# Mutating a nanobody against Cas2

The target is the CRISPR-associated endoribonuclease Cas2 from Bacteroidales: MHILVTYDVDTTSKEGARRLRHVAKACIDYGQRVQNSVFECEVTEAQYCLLIERIKRIIDMSLDSVRFYILNKNENKRVKVIGVETAYKVNNALII

The starting binder is a nanobody (VHH): EVQLVESGGGLVQAGGSLRLSCVASGIDISSHALAWYRQPPGNERDWVATIVSDATVYADSVKGRFTVSRDNAKNTLYLQMNSLEPEDTATYYCWDFDALIWGQGTLVTVSS

Predicted complex (target, then binder):
Amino acid sequence: MHILVTYDVDTTSKEGARRLRHVAKACIDYGQRVQNSVFECEVTEAQYCLLIERIKRIIDMSLDSVRFYILNKNENKRVKVIGVETAYKVNNALII
Amino acid sequence: EVQLVESGGGLVQAGGSLRLSCVASGIDISSHALAWYRQPPGNERDWVATIVSDATVYADSVKGRFTVSRDNAKNTLYLQMNSLEPEDTATYYCWDFDALIWGQGTLVTVSS
């Protein structure tokens, strides 16, 4: 699987800064940084599931958000979101 | 009605350039994750390039030749294609990861 992982971690506290570093470290194990909060990863389906579960244990589900974009699969759902839904939620309700 | 409309395809000689456009209507795409895909004749739809915020990523086969960009004021996604090869012949589609919609496609034919 070829994926992008994007994350928005609340760093207003020292705990948030630690979570940000740990999210980045988890992503480095599977890919390369493209931008400060964006990684390009090549993973198996098993590794994809493991990465999701690892990130769930790191983030604060009420403060942080992480999105997984599936680039090379021909599926109707190409996005997985964990954490806080932001302006990037659901395909027909996004208002800016 | 929400739709994506591609344009700018056509016939071009190998080594040439084309710029594709994808204009969105009925939806604001300025904050969306957007992509270009292509479908060569008789093949599956392949990923070409993605833009998310300021990050751009490319399939290995197009790196250094293609550039994805967007103009939020025009609600438009672009694909600049340089140094075109016959293997780039395909119908090119834009995709919106947030809206889960495809464009209708624009045909690019690269002759040798």
């Amino acid at each position: 699987m070829h994926i992008l992982v994007t994350y928005d971690v609340d760093t207003t506290s020292k705990e948030g800064a630690r979570r940000l570093r740990h999210v980045a470290k988890a992503c480095i194990d599977y890919g390369q940084r493209v931008q400060n909060s964006v990684f390009e990863c090549e993973v198996t389906e098993a590794q994809y599931c493991l990465l999701i579960e690892r990130i769930k244990r790191i983030i604060d589900m009420s403060l942080d958000s992480v999105r997984f974009y599936i680039l090379n699969k021909n599926e109707n759902k190409r996005v997985k979101v964990i954490g806080v839904e932001t302006a990037y939620k659901v395909n027909n309700a996004l208002i800016i | 009605e929400v739709q994506l409309v591609e344009s700018g395809g056509g016939l071009v000689q190998a080594g040439g350039s084309l710029r594709l456009s994808c204009v969105a209507s009925g939806i604001d795409i300025s904050s969306h994750a957007l992509a270009w895909y292509r479908q060569p004749p008789g093949n599956e739809r392949d990923w070409v390039a993605t833009i998310v915020s300021d990050a751009t990523v490319y399939a290995d086969s197009v790196k250094g030749r293609f550039t994805v960009s967007r103009d939020n004021a025009k609600n438009t996604l672009y694909l600049q294609m340089n140094s075109l090869e016959p293997e780039d012949t395909a119908t090119y589609y834009c995709w919106d990861f947030d809206a889960l919609i495809w464009g209708q496609g624009t045909l690019v034919t690269v002759s040798s």

The site lies mostly on target β-strands and adjoining loops. The binder's CDR2 covers target Leu4, Thr6, Val34, Gln35, Val38 and Glu40, while CDR3 and the framework meet target Arg67, Tyr69, Leu71 and Arg78. Numbering is sequential along each chain and follows no antibody scheme. All structures and binding effects here are computed, and only experiments could confirm them.

## Round 1: D54E and T56P

How would you describe the impact of D54E with T56P on binding? Strongly negative, the prediction says, so both are dropped. In CDR2, Asp54 only grazes target Gln35 and Thr56 grazes target Val34, yet the variant finds no reliable placement. Proline restricts the backbone and may distort the loop, though neither mutation is tested alone.

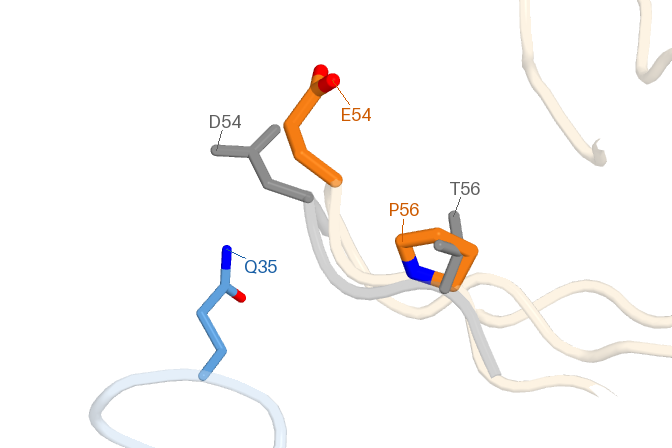
D54E and T56P overlaid on the earlier pose near target Gln35, with old side chains gray, new ones orange and target residues blue. These views use one predicted model apiece and draw its polar contacts as dashes; a bond that most other predictions lack is treated as absent in the text.

## Round 2: L100S

What consequence does L100S have for binding? Predicted binding becomes stronger, and this is now the best design so far. Neither leucine nor serine at this CDR3 position touches the target steadily, and the binder's Ala55 even loses its backbone hydrogen bond to target Gln35. The contacts do not explain the gain.

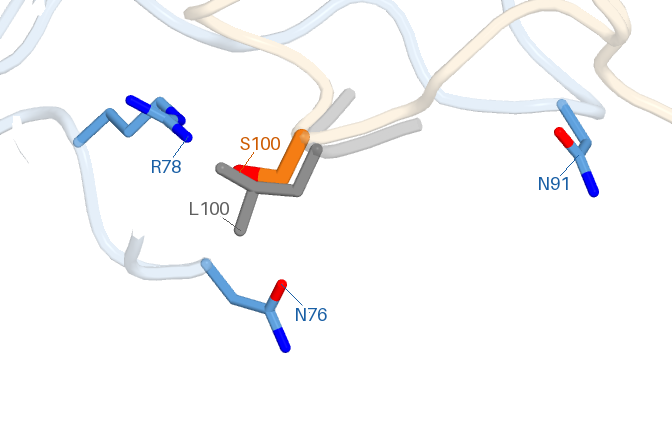
L100S with target Asn76, Arg78 and Asn91.

## Round 3: D28T and A33L

How do D28T and A33L change binding? They erode predicted binding and are not kept. Both lie in CDR1, where residue 28 has no stable contact and Leu33 rests on target Tyr69 as alanine does. The binder shifts: Val52 trades target Thr6 for Val38, Thr50 leaves target Leu71, and Ala55 leaves target Val38. The bulkier leucine may be pushing it out of place.

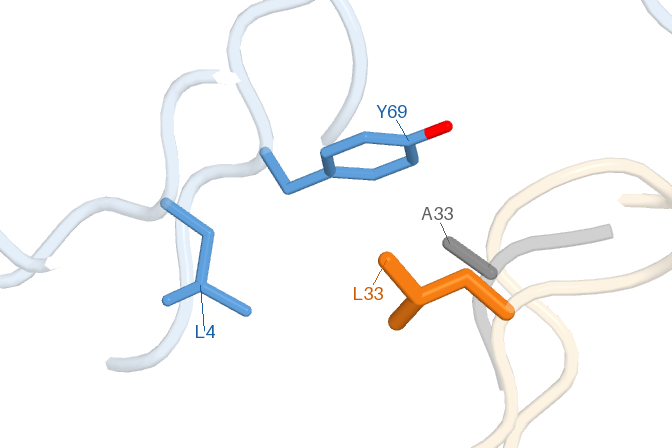
A33L with target Leu4 and Tyr69.

## Round 4: D28T and S100G

Are D28T and S100G tolerated without loss of affinity? Yes, predicted affinity is about unchanged, so the L100S design stays. Neither position engages the target before or after. Elsewhere, the binder's His32 meets target Tyr88 and its Tyr37 gains a hydrogen bond to target Arg78, with no net benefit.

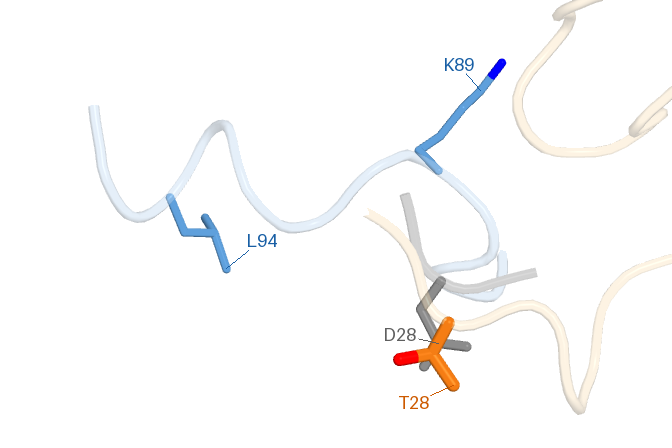
D28T with target Lys89 and Leu94.

## Round 5: A55Q and D98W

What impact do A55Q and D98W have? A large negative one is predicted, and both are discarded. Ala55 in CDR2 sits against target Gln35 and Val38, while Asp98 in CDR3 forms a salt bridge with target Arg67 and touches target Tyr88. The variant cannot be placed with confidence. Tryptophan cannot supply the charge and glutamine may crowd its spot, so either could be responsible.

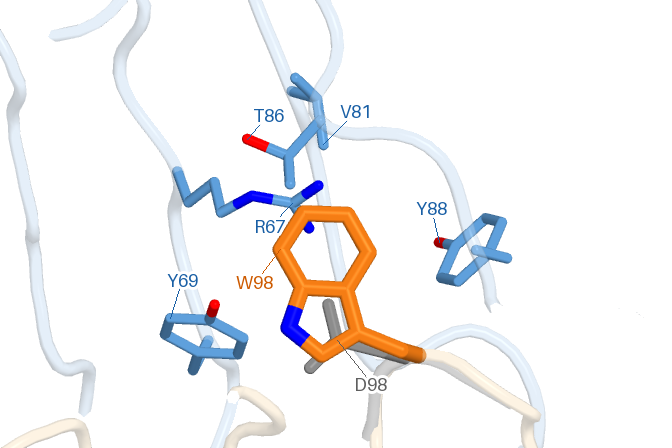
D98W overlaid on the earlier pose, with target Arg67, Tyr69 and Tyr88.

## Round 6: G26E and I27D

What follows for binding from G26E with I27D? Essentially nothing in the prediction, and neither is retained. Gly26 only brushes target Leu94, Ile27 has no lasting contact, and neither acidic replacement finds a partner. This stretch of CDR1 appears to lie outside the working interface.

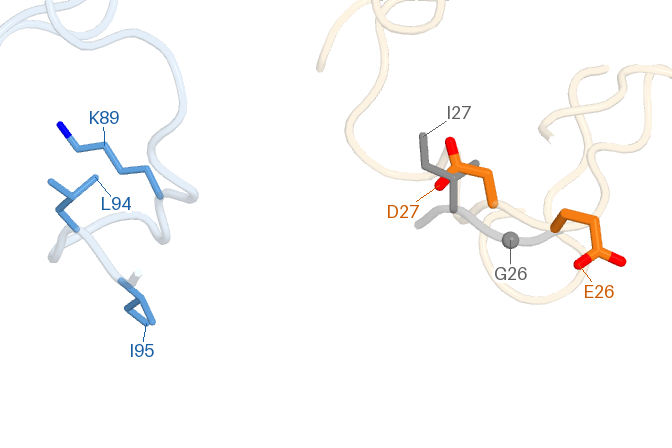
G26E and I27D with target Lys89, Leu94 and Ile95.

## Round 7: I27L

How does I27L change binding? It leaves predicted binding as is, and Ile27 stays. Leucine rearranges the branching of a hydrophobic side chain, but neither shape settles against the target.

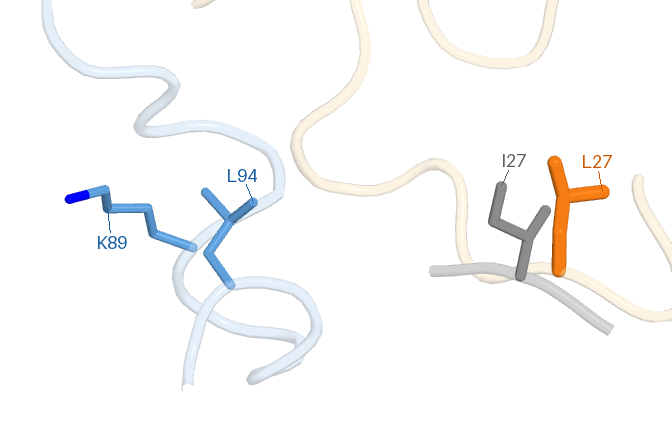
I27L with target Lys89 and Leu94.

## Round 8: I27R

Is I27R tolerated without loss of affinity? Yes, with modelled affinity much the same, so it is not adopted. Even the long arginine makes no steady contact. Acidic, hydrophobic and basic residues all pass at position 27, probably because none engages the target.

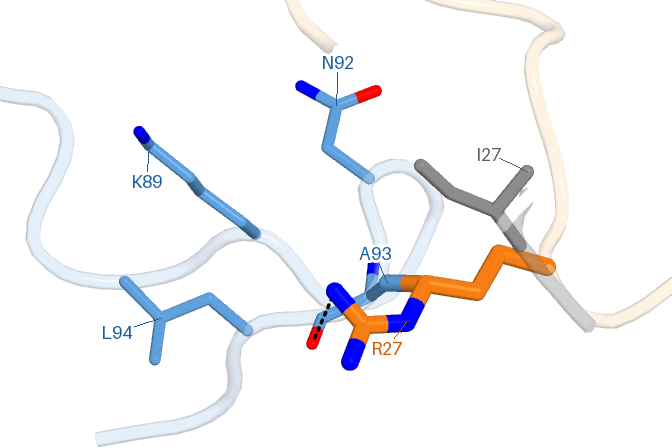
I27R with target Lys89, Asn92 and Leu94.

## Round 9: D28V and A55L

How would you describe the impact of D28V with A55L? Negative, most likely, and the pair is set aside. Residue 28 remains out of contact. Leu55 keeps alanine's partners, target Gln35 and Val38, and adds Val34, while the binder's Trp102 gains target Arg78. However, Val57 loses target Val34 and Glu40, and Val52 loses target Thr6. Leucine may be displacing its CDR2 neighbors, although its effect is not isolated.

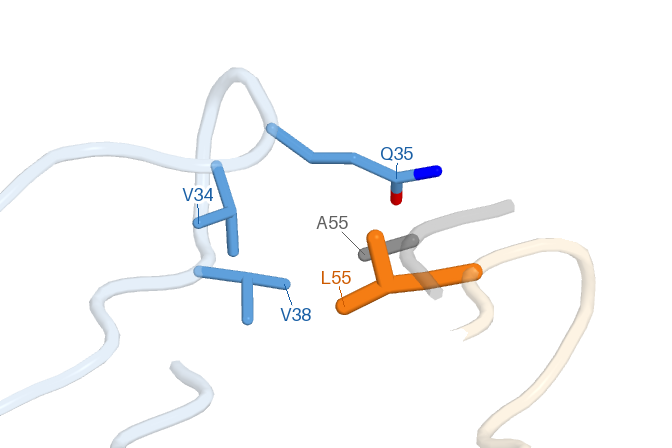
A55L with target Val34, Gln35 and Val38.

## Round 10: D28E and V52Y

What consequence do D28E and V52Y have? Predicted binding becomes much weaker, and neither is kept. Residue 28 again has no partner. Val52 in CDR2 lies against target Thr6, whereas Tyr52, in a shifted pose, meets target Leu50 and Glu53, and the binder's Thr50 loses target Leu4. The aromatic ring plausibly does not fit where valine does.

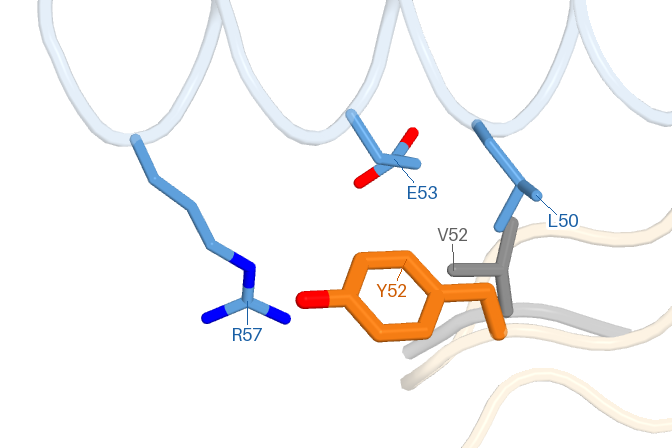
V52Y with target Leu50, Glu53 and Arg57, the old binder overlaid on the new pose.

## Round 11: G26I

How does G26I alter binding? It leaves computed binding about where it is, so Gly26 remains. Glycine's faint touch on target Leu94 disappears, and isoleucine makes no steady contact in its place. A hydrophobic side chain seems to offer little without a surface to cover.

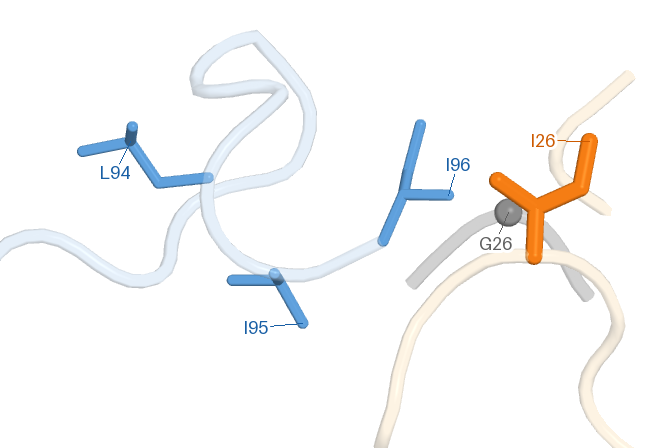
G26I with target Leu94, Ile95 and Ile96.

## Round 12: F97L

Is F97L tolerated without loss of affinity? No, much of the predicted affinity is lost, and Phe97 stays. This CDR3 ring packs against target Tyr69, Leu71, Arg78 and Val79, whereas leucine reaches only Tyr69. Hydrophobicity alone appears insufficient, since the smaller side chain lacks the ring's reach and flat face.

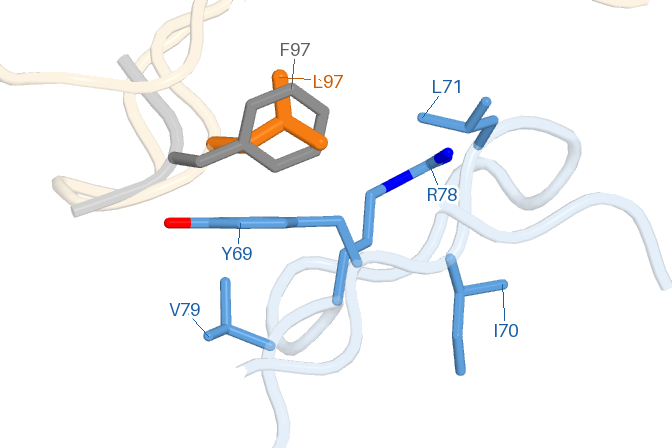
F97L with target Tyr69, Leu71, Arg78 and Val79.

## Round 13: V57K

What is the impact of V57K on binding? Strongly negative, most likely, so it is rejected. Val57 in CDR2 touches target Leu4, Val34 and Glu40. Lysine keeps the last two and forms a salt bridge with Glu40, but loses Leu4. The ion pair apparently cannot repay the lost packing and the cost of putting a charge beside hydrophobic residues.

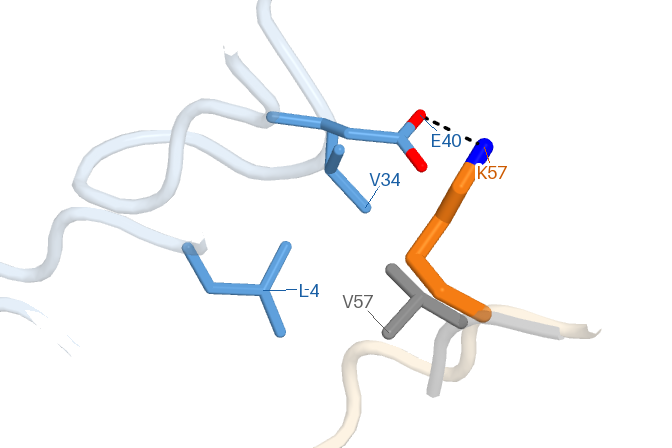
V57K with target Leu4, Val34 and Glu40.

## Round 14: D28T and A33G

What do D28T and A33G together do to binding? Predicted binding becomes stronger, and both join L100S in the best design so far. Residue 28 stays out of contact, and Gly33 only skims target Tyr69, against which alanine packs. The binder's Trp102 gains target Arg78, while Phe97 loses target Val79. Removing the methyl group may let the binder settle more comfortably. D28T shows no benefit in its earlier pairings, which points toward glycine, but neither mutation is tested alone.

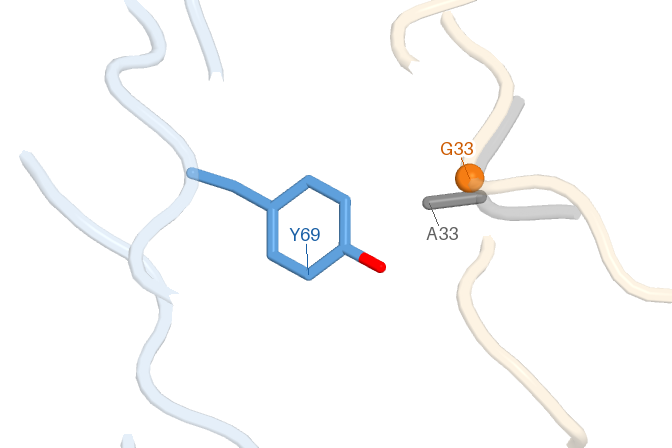
A33G with target Tyr69.

## Round 15: S53N

Briefly, how does S53N change binding? It leaves predicted binding essentially as is and is not carried forward. Ser53 in CDR2 has only a glancing contact with target Gln35, and asparagine has no steady one. The binder's Val52 loses target Thr6, suggesting that this contact is dispensable on its own.

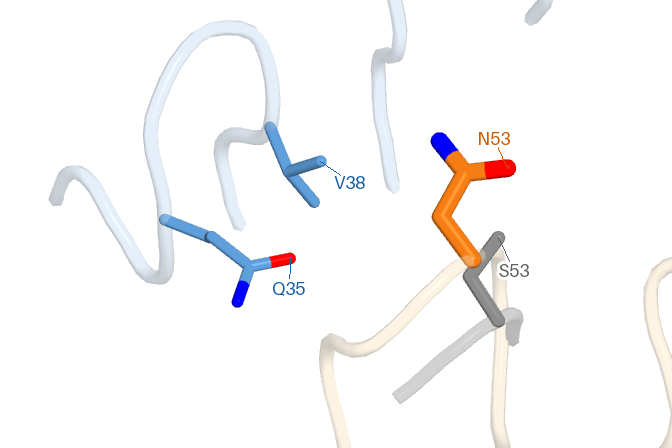
S53N with target Gln35 and Val38.

## Round 16: G33S

Is G33S tolerated without loss of affinity? No, predicted affinity falls sharply, and Gly33 is kept. Glycine sits lightly by target Tyr69, while the serine variant yields no trustworthy pose. Size alone is an incomplete explanation, because the alanine and leucine designs do find poses. A hydroxyl buried without a hydrogen-bond partner may be especially costly here.

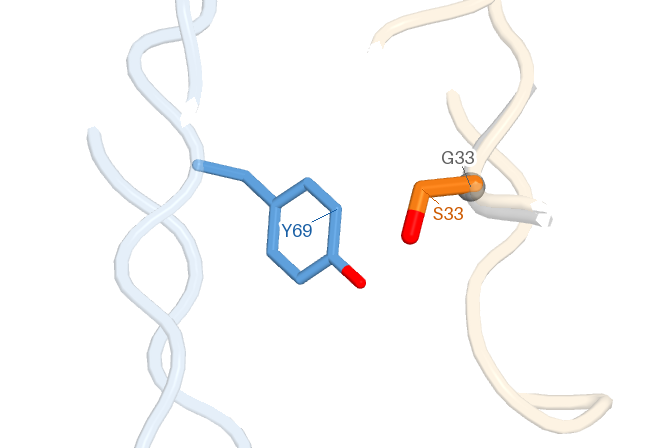
G33S overlaid on the earlier pose, with target Tyr69.

## Round 17: G33A and V57I

How would you describe the impact of G33A with V57I? Negative, according to the prediction, and both are dropped. Ala33 restores packing against target Tyr69, and Ile57 keeps valine's partners, target Leu4, Val34 and Glu40, but the binder's Thr50 loses target Leu71. That contact also disappears in the variant with Leu33, hinting that bulk at 33 holds the binder off, though isoleucine may contribute.

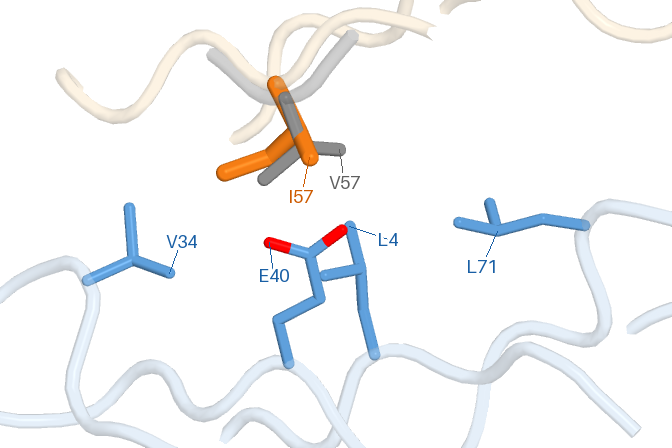
V57I with target Leu4, Val34, Glu40 and Leu71.

## Round 18: F97W

What consequence does F97W have for binding? Predicted binding becomes far weaker, so phenylalanine remains. Phe97 fits among target Tyr69, Leu71 and Arg78, but the tryptophan variant has no dependable pose. Together with the leucine result, this suggests a space matched to one ring, which leucine underfills and tryptophan overfills.

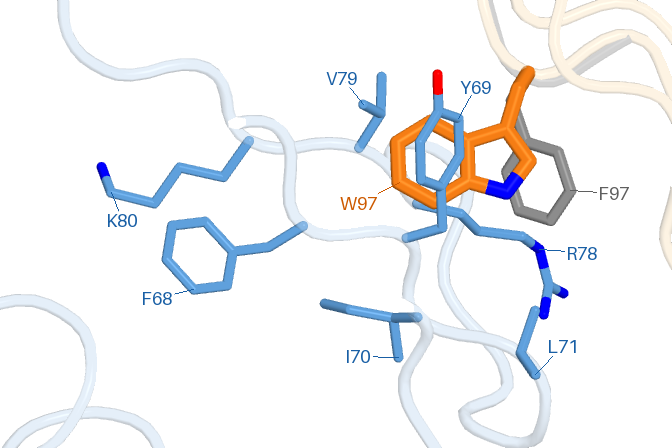
F97W overlaid on the earlier pose, with target Tyr69, Leu71, Arg78 and Val79.

## The final design

The best design overall comes from round 14 and carries D28T, A33G and L100S: EVQLVESGGGLVQAGGSLRLSCVASGITISSHGLAWYRQPPGNERDWVATIVSDATVYADSVKGRFTVSRDNAKNTLYLQMNSLEPEDTATYYCWDFDASIWGQGTLVTVSS

Its predicted binding is far better than that of the starting nanobody, and its modelled interface is moderately confident.

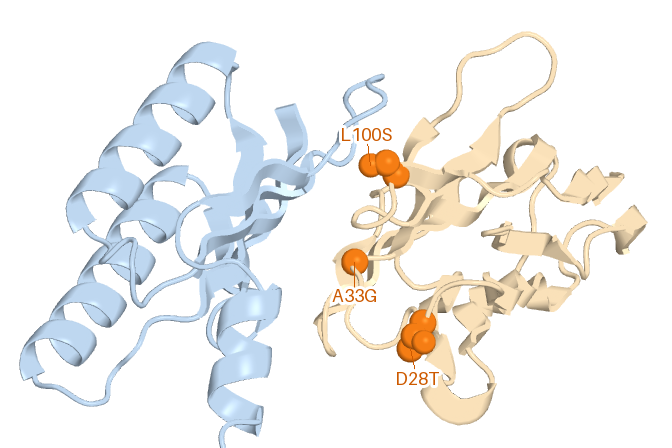
The final complex, with the target pale blue, the binder pale orange and the side chains that differ from the start as orange spheres.

## What this target wants from a binder

The predictions favor phenylalanine at binder position 97, against target Tyr69, Leu71 and Arg78, over both leucine and tryptophan. In CDR2 they favor compact, nonpolar residues: Val52 on target Leu4, Thr6 and Tyr69, Ala55 on target Gln35 and Val38, and Val57 on target Leu4, Val34 and Glu40. Glycine is preferred at 33, beside target Tyr69, and Asp98 supplies a salt bridge to target Arg67. The evidence at 52, 55 and 98 comes only from paired mutations.

The binder's Tyr37, Trp47 and Thr50 meet target Leu71, with Tyr37 hydrogen-bonding to its backbone, and Trp95 and Trp102 lie against target Arg78. These five are never varied, so their preferences remain untested. Serine is favored over leucine at 100 despite making no steady contact, while the changes tried at 26, 27 and 53 make little difference.

The predictions argue against serine at 33, lysine at 57, extra bulk at the CDR2 contacts and, more tentatively, proline at 56. Overall, they favor side chains that fit the existing surface over larger ones that add a contact at the expense of others.